# Nanobody swaps against an Escherichia coli cold shock domain-containing protein

The target is a cold shock domain-containing protein from Escherichia coli: MEGVIKWFSEEKGYGFITATNNIDYYFHVSDIKGSLLPEKGQNAHFNAESTSKGHRAKNITLTKNNIASDNRLDFCKNCNKKSFQE

The starting nanobody, numbered sequentially along its chain: QVQLVESGGGLVQAGGSLRLSCTASGRTSSLYNMAWFRQAPGKERDRVSAIRLSDGTTWYHDSVKGRFTISRDNAKNTVYLQMNSLKPEDTAVYYCAASDVDHLNTDEVFDYWGQGTQVTVSS

Folding the sequences together gives this model.
């Protein structure tokens, strides 16, 4: 499925993709393949999951031609910061 | 940050009613949605109902439609869950949750949680 990064929060470690069907899909930064951080307006390919828990994007590939310097996960101060897993 | 406190749980006979309350405190002006979740022993936590605080738009799990009603009092930073026609299958710990993200129908955006209140429905 294809869409565009709607927003991403480094503090929350998640964001949303607006798909071509106009549905917003939740993603966690861990769902992104590779080392690039998402930016608003990037094109994305992903596997859509739609369940009673919501719409979620998995196996995300970012496809926009951006310069990727310093967009790595090791520069994301809050990307590993999650609310407690129970 | 935001703190959530639930109340109103207890033991009730099948066919009875309970009203749960959840009051938010702290940085409540950033809250967009509040919700009720429930978890029965040995089961995953499931979203029961949710409400958008700005306009009162609601969502209900199919298993509770027509029996449960979520409502809000924004002046008190409180949401309610009126539970009618209770069944033994409704027995669970009920959790209040809140989100500062504008996505009512996604479980993953609820970053703030109460401690839970037990609801037990006996036959």
């Amino acid at each position: 499925m294809e869409g565009v990064i709607k927003w991403f929060s480094e503090e929350k470690g998640y964001g949303f993709i607006t798909a071509t069907n106009n549905i917003d899909y939740y993603f966690h930064v861990s769902d992104i393949k590779g080392s690039l951080l998402p930016e608003k307006g990037q094109n994305a390919h992903f596997n859509a999951e739609s369940t009673s828990k919501g719409h979620r994007a998995k196996n995300i590939t970012l496809t926009k031609n951006n310069i990727a310097s310093d967009n790595r996960l090791d520069f994301c101060k809050n990307c590993n910061k999650k609310s407690f897993q129970e | 940050q935001v703190q959530l406190v639930e109340s109103g749980g207890g033991l009730v006979q099948a066919g009875g009613s309970l009203r749960l309350s959840c009051t938010a405190s702290g940085r409540t002006s950033s809250l967009y949605n509040m919700a009720w979740f429930r978890q029965a022993p040995g089961k995953e936590r499931d979203r029961v109902s949710a409400i958008r605080l700005s306009d009162g738009t609601t969502w209900y799990h199919d298993s509770v439609k027509g029996r449960f009603t979520i409502s809000r009092d924004n002046a008190k930073n409180t949401v309610y869950l009126q539970m009618n026609s209770l069944k033994p299958e409704d027995t669970a710990v009920y959790y209040c949750a809140a989100s500062d993200v504008d996505h009512l129908n996604t479980d993953e955006v609820f970053d703030y949680w109460g401690q839970g209140t037990q609801v037990t429905v006996s036959s």

All structures and binding effects here come from computation, not from measurement.

## 1. H103Y

Is H103Y, in the binder's CDR3 loop, harmful or helpful?

Prediction: Harmful, apparently. His103 rests against the target's Phe16 and Asp24, whereas the tyrosine variant cannot be placed reliably on the target. The larger ring may fit poorly in this setting, but there are no new contacts to judge by. The starting design remains the incumbent, the best so far, on which the next variant is built.

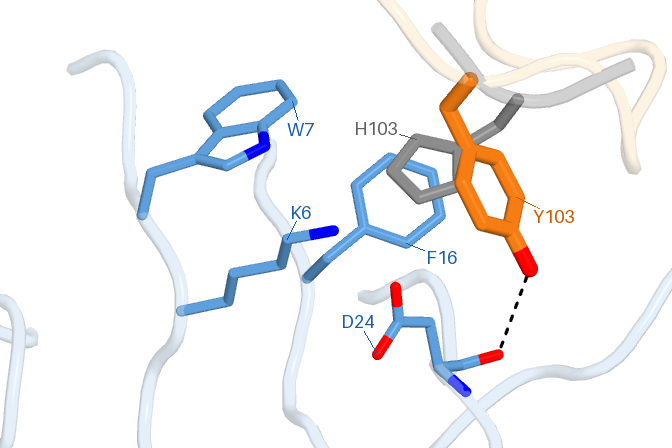
H103Y, with the old side chain in gray, the new one in orange and target residues Lys6, Trp7, Phe16 and Asp24 in blue. Each close-up shows one of several predicted models, with close polar atoms joined by dashes; the text follows the consensus of the predictions, so the two can differ.

## 2. D107E

Relative to the incumbent, would D107E in CDR3 be expected to raise or lower binding?

Prediction: Lower it, most likely. Asp107 lies against the target's Lys53, and their backbones share a hydrogen bond. With glutamate, no dependable binding arrangement emerges. The charge is the same, so the added length may be what disturbs this close approach. Asp107 stays.

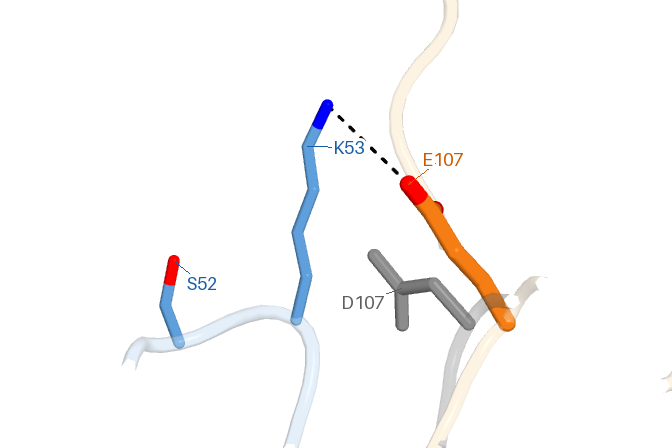
D107E beside target residues Ser52 and Lys53.

## 3. V109A

How would you characterise the impact of V109A, also in CDR3, on the bound state?

Prediction: The bound state is greatly destabilised. Val109 nestles against the target's Tyr14 and Phe16, while the alanine variant has no clear placement. A lone methyl group is probably too small to cover these aromatic rings, and valine is retained.

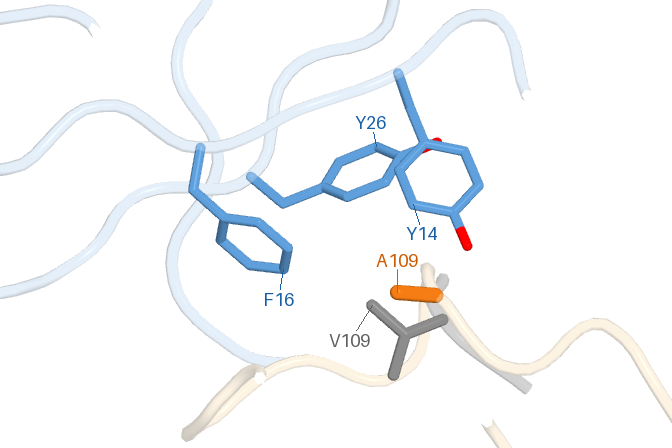
V109A with the target's Tyr14, Phe16 and Tyr26.

## 4. E108Y

Briefly: E108Y in CDR3 and binding?

Prediction: Improves it. Glu108 touches the target's Tyr26 and forms a salt bridge with its Arg56. Tyrosine gives up the bridge but lies against both residues, as well as target Lys53 and Gly54.

The binder shifts: its Thr106 leaves target Tyr26 and hydrogen-bonds to the backbone of target Lys53, while its framework Asp46 loses a salt bridge to that lysine. Broad ring packing seems to suit this patch better than a charge pair does. E108Y joins the incumbent.

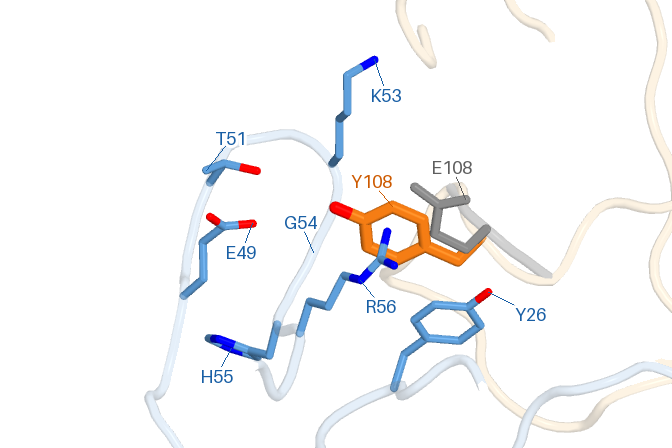
E108Y among target residues including Tyr26, Lys53, Gly54 and Arg56.

## 5. V101N

Is the CDR3 swap V101N harmful or helpful?

Prediction: Very harmful, apparently. Val101 sits against the target's Trp7, Lys12 and Tyr14. Asparagine keeps the Trp7 contact and hydrogen-bonds to Tyr14, but the binder moves, bringing its Thr28 and Leu31 onto target Phe84 and its Tyr32 onto target Lys81. These additions do not appear to make up for putting a polar amide in a largely hydrophobic niche. Val101 stays.

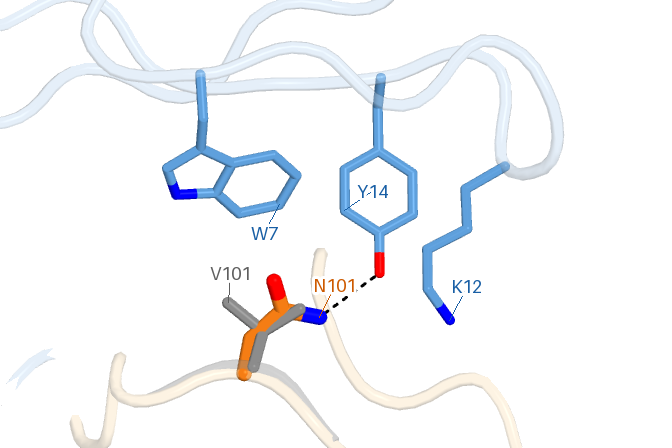
V101N near target Trp7, Lys12 and Tyr14, with the old binder superimposed on the new pose.

## 6. Y108N

Would Y108N be expected to raise or lower binding relative to the incumbent?

Prediction: Lower it sharply, most likely. The binder's Tyr108 spans target Tyr26, Lys53, Gly54 and Arg56, and with asparagine there is no convincing model of the complex. A short amide probably cannot cover the same surface. The swap is dropped.

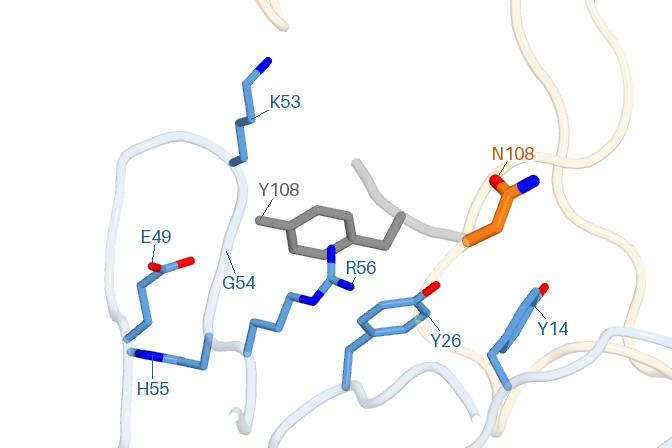
Y108N overlaid on the earlier design's pose, with target residues including Tyr26, Lys53, Gly54 and Arg56.

## 7. Y108D

What does Y108D do to the bound state?

Prediction: It strongly destabilises it. Without the ring at binder position 108, the placement again becomes uncertain. An acid might seem a natural partner for the target's Lys53 and Arg56, but aspartate's charge appears to be no substitute for tyrosine's reach and packing. Tyr108 remains.

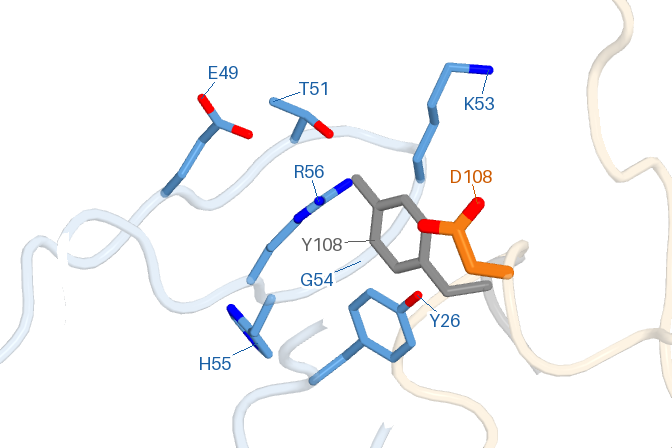
Y108D overlaid on the earlier design's pose, near the target's Tyr26, Glu49, Lys53 and Arg56.

## 8. S54P/H103Y

Briefly: S54P/H103Y, in CDR2 and CDR3 respectively, and binding?

Prediction: The pair improves it. Binder position 54 makes no lasting contact with the target as either serine or proline. Tyr103 keeps histidine's packing against target Phe16 and Asp24, reaches Trp7, and adds hydrogen bonds to Lys6 and Asp24.

H103Y alone fares worse in the starting design, so context seems to matter. Proline may stiffen CDR2, or the shift that comes with Tyr108 may make room for the ring; this variant cannot tell those possibilities apart. Both swaps are carried forward.

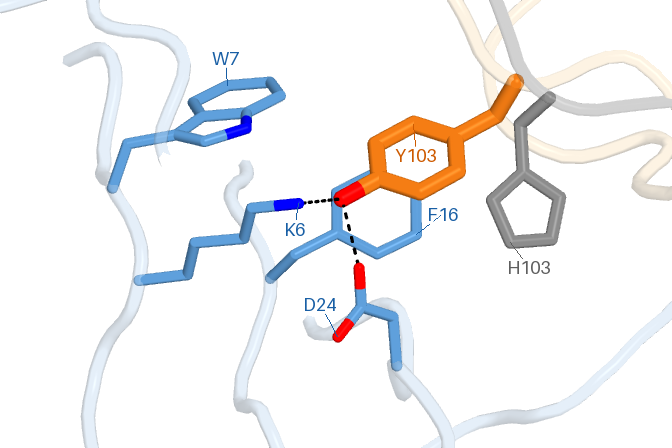
The H103Y swap of this pair, with target Lys6, Trp7, Phe16 and Asp24.

## 9. T106N

Is T106N in CDR3 harmful or helpful?

Prediction: Very helpful, apparently. Thr106 hydrogen-bonds to the target backbone at Lys53, whereas Asn106 does so at His55. The binder's framework Arg47 also gains a hydrogen bond to the backbone of target Ser52, and its Tyr108 loses touch with target Gly54. The longer amide may reach a better-placed partner, letting the binder settle along this target loop. This variant becomes the incumbent.

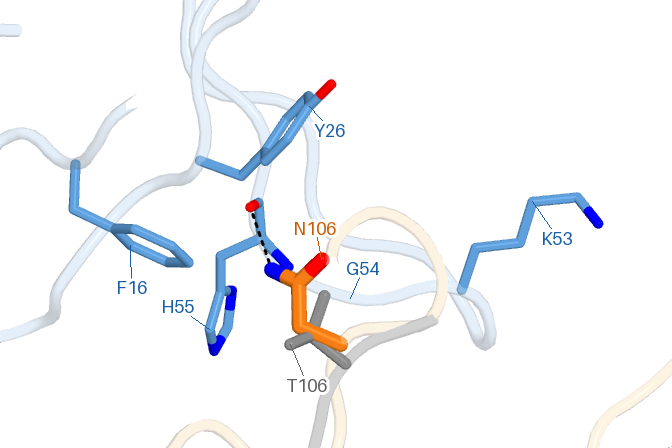
T106N with target residues Phe16, Tyr26, Lys53, Gly54 and His55.

## 10. Y103S

Compared with the incumbent, should Y103S raise or lower binding?

Prediction: Lower it, most likely. The binder's Tyr103 hydrogen-bonds to target Lys6 and Asp24 and lies against Phe16 and Asp24. Serine only grazes Phe16, and a new contact between binder Val101 and target Tyr14 does not compensate. Serine's hydroxyl presumably sits too near the backbone to reach tyrosine's partners. Tyr103 is kept.

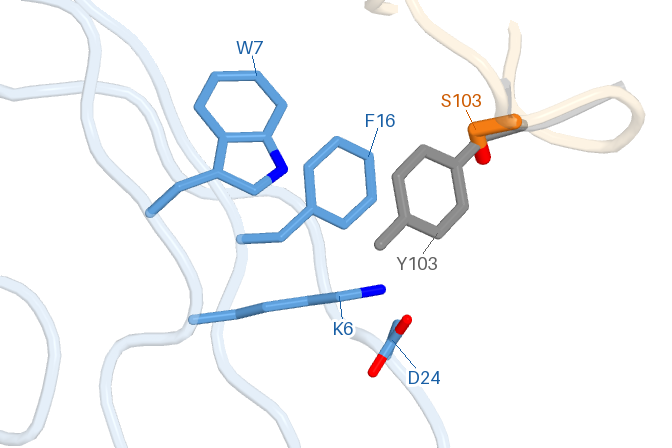
Y103S beside the target's Lys6, Trp7, Phe16 and Asp24.

## 11. Y108E

How would you characterise the impact of the reversion Y108E on the bound state?

Prediction: The bound state is heavily destabilised. Glutamate still touches target Tyr26 and restores the salt bridge to Arg56, but lacks tyrosine's packing against Lys53 and Arg56. The binder's Asp46 and Asp107 gain salt bridges to target Lys53, while its Val109 loses a backbone hydrogen bond to target Tyr14. Exposed charge pairs compete with water, which may explain why they cannot replace the ring. The incumbent stands.

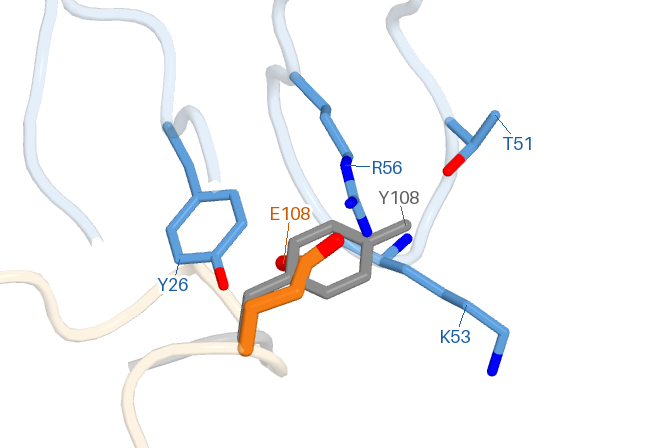
Y108E with target Tyr26, Thr51, Lys53 and Arg56.

## 12. D111A

Briefly: D111A in CDR3 and binding?

Prediction: Impairs it. Asp111 forms a salt bridge with the target's Lys12, and both touches and hydrogen-bonds to its Tyr14. Alanine holds no stable contact, the binder shifts, and its Val109 loses the backbone hydrogen bond to target Tyr14. The carboxylate probably helps anchor this end of CDR3, and Asp111 stays.

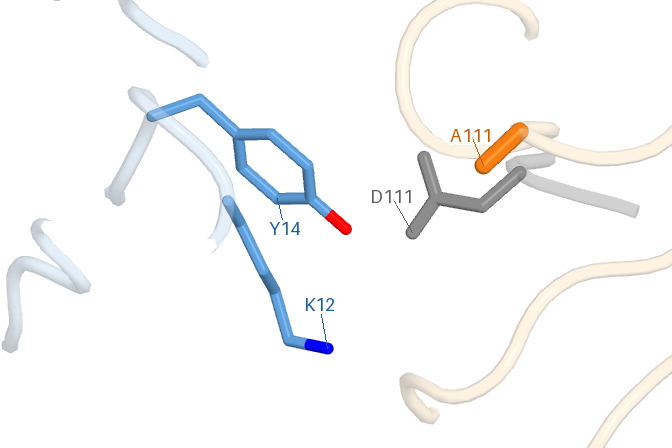
D111A next to target residues Lys12 and Tyr14.

## 13. Y103W

Is Y103W harmful or helpful?

Prediction: Harmful, apparently. Tryptophan lies against target Lys6, Trp7 and Phe16 and keeps a hydrogen bond to Asp24, but lacks tyrosine's bond to Lys6. The binder repositions, so that its Asn106 meets target Phe16 and its Arg47 lets go of the target backbone at Ser52. Making room for the bulkier ring may cost more than its packing returns. The swap is not kept.

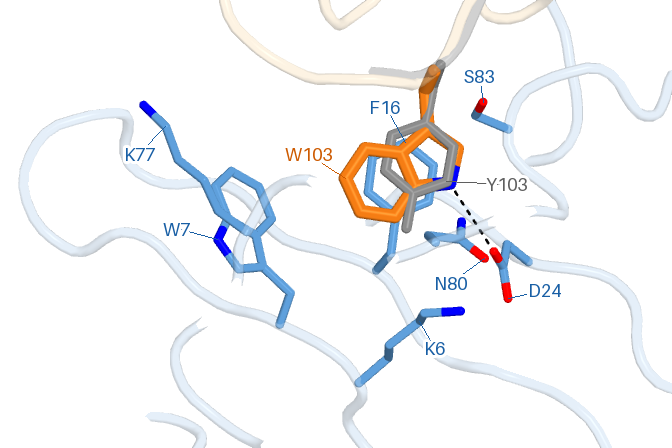
Y103W with target residues including Lys6, Trp7, Phe16 and Asp24, the old binder superimposed on the new pose.

## 14. V101L

Relative to the incumbent, would V101L be expected to raise or lower binding?

Prediction: Neither; it would likely leave binding about the same. Leucine keeps valine's contacts with target Trp7 and Lys12 and extends to Tyr14. Meanwhile, binder Tyr103 trades its hydrogen bond to target Asp24 for one to Trp7, and binder Val109 loses its backbone bond to target Tyr14. The gains and losses seem to cancel, and the incumbent keeps Val101.

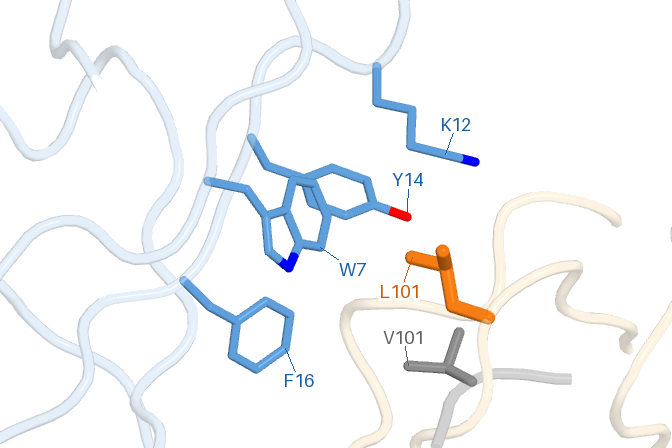
V101L among the target's Trp7, Lys12, Tyr14 and Phe16.

## 15. D107A/Y108W

How does the double CDR3 swap D107A/Y108W affect the bound state?

Prediction: The bound state is severely destabilised. In the incumbent, Asp107 pairs backbone to backbone with target Lys53, and Tyr108 rests on target Tyr26, Lys53 and Arg56. The variant yields no trustworthy arrangement. Alanine could alter the loop's shape, or tryptophan could crowd the site, but neither swap can be blamed alone. Both are discarded.

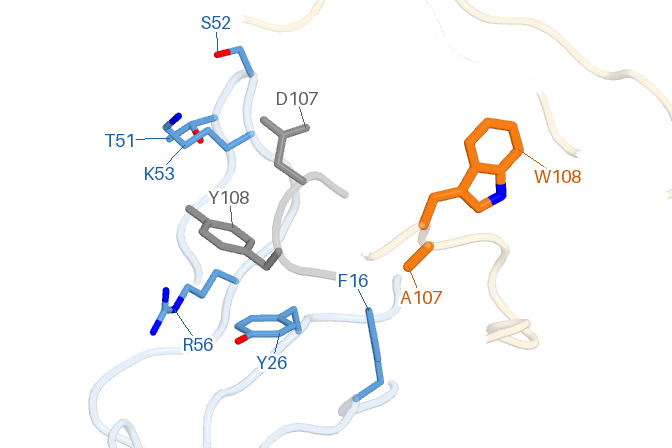
D107A/Y108W overlaid on the earlier design's pose, with target residues including Tyr26, Ser52, Lys53 and Arg56.

## 16. Y103N

Briefly: Y103N and binding?

Prediction: Impairs it. Asparagine still touches target Phe16, but tyrosine's hydrogen bonds to target Lys6 and Asp24 disappear. Binder Val101 picks up a contact with target Tyr14 without making good the loss. Like serine, asparagine seems to offer polar chemistry without enough reach. The incumbent is unchanged.

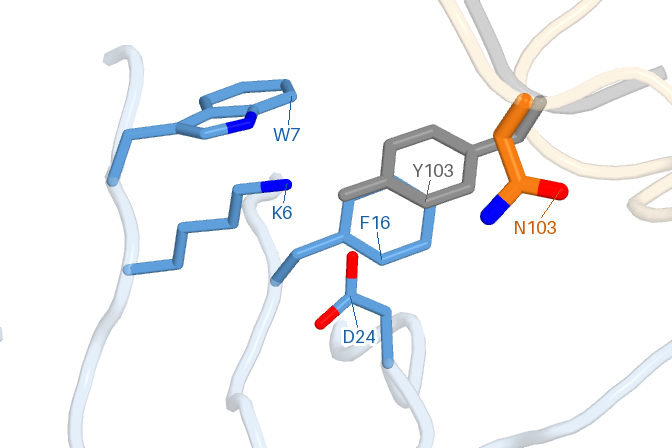
Y103N near target residues Lys6, Trp7, Phe16 and Asp24.

## 17. Y103F

Is Y103F harmful or helpful?

Prediction: Very harmful, apparently. Phenylalanine lacks only tyrosine's hydroxyl, yet it keeps neither the hydrogen bonds to target Lys6 and Asp24 nor any persistent packing. Binder Val109 also stops resting on target Tyr14. The hydroxyl probably holds the ring in place, though the contacts do not fully explain why this swap costs more than serine or asparagine. Tyr103 stays.

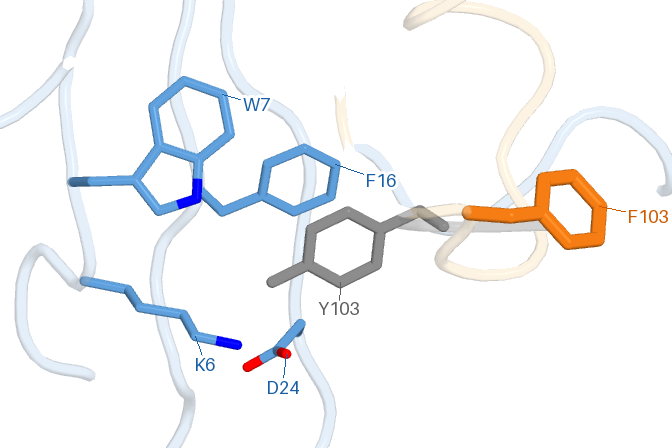
Y103F with the target's Lys6, Trp7, Phe16 and Asp24.

## What does this target want from a binder?

The best design overall carries S54P/H103Y/T106N/E108Y: QVQLVESGGGLVQAGGSLRLSCTASGRTSSLYNMAWFRQAPGKERDRVSAIRLPDGTTWYHDSVKGRFTISRDNAKNTVYLQMNSLKPEDTAVYYCAASDVDYLNNDYVFDYWGQGTQVTVSS

It is predicted to bind far better than the starting nanobody, and its interface is modelled with confidence.

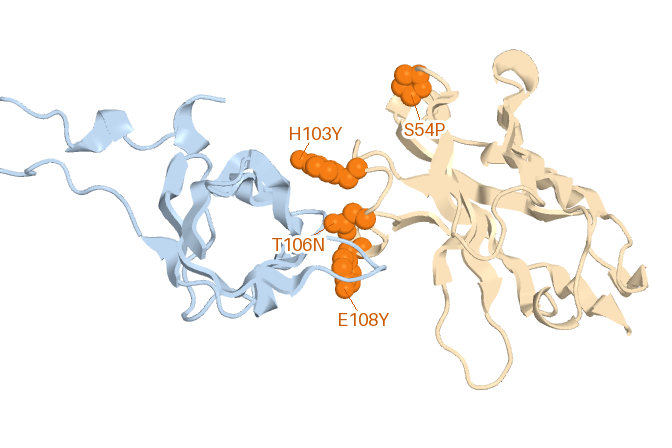
The whole final complex, with the target in pale blue, the binder in pale orange and the side chains that differ from the start as orange spheres.

The predictions favour a CDR3 that covers the target's exposed aromatic rings and hydrogen-bonds around them. Tyrosine is preferred at binder position 108, where it lies across target Tyr26, Lys53 and Arg56. It is also preferred at 103, where it combines packing on target Phe16 with bonds to Lys6 and Asp24, although that advantage appears only alongside the binder's Pro54 and Tyr108. Hydrophobic side chains suit the rest of the aromatic surface: valine or leucine at 101 against target Trp7, and valine at 109 against target Tyr14 and Phe16.

Around this core, the models favour binder Asn106 bonding to the backbone of target His55, binder Asp107 lying along target Lys53, and binder Asp111 engaging target Lys12 and Tyr14. The binder's Glu44, Arg47 and Asp100 add polar contacts with target Lys53, Ser52 and Lys12 respectively, though no swap tests them.

The predictions argue against exchanging the binder's Tyr108 for an acid or a short amide, and against shrinking Tyr103, enlarging it or removing its hydroxyl. They also disfavour a polar amide at 101, a longer acid at 107, and trimming 109 or 111 to alanine.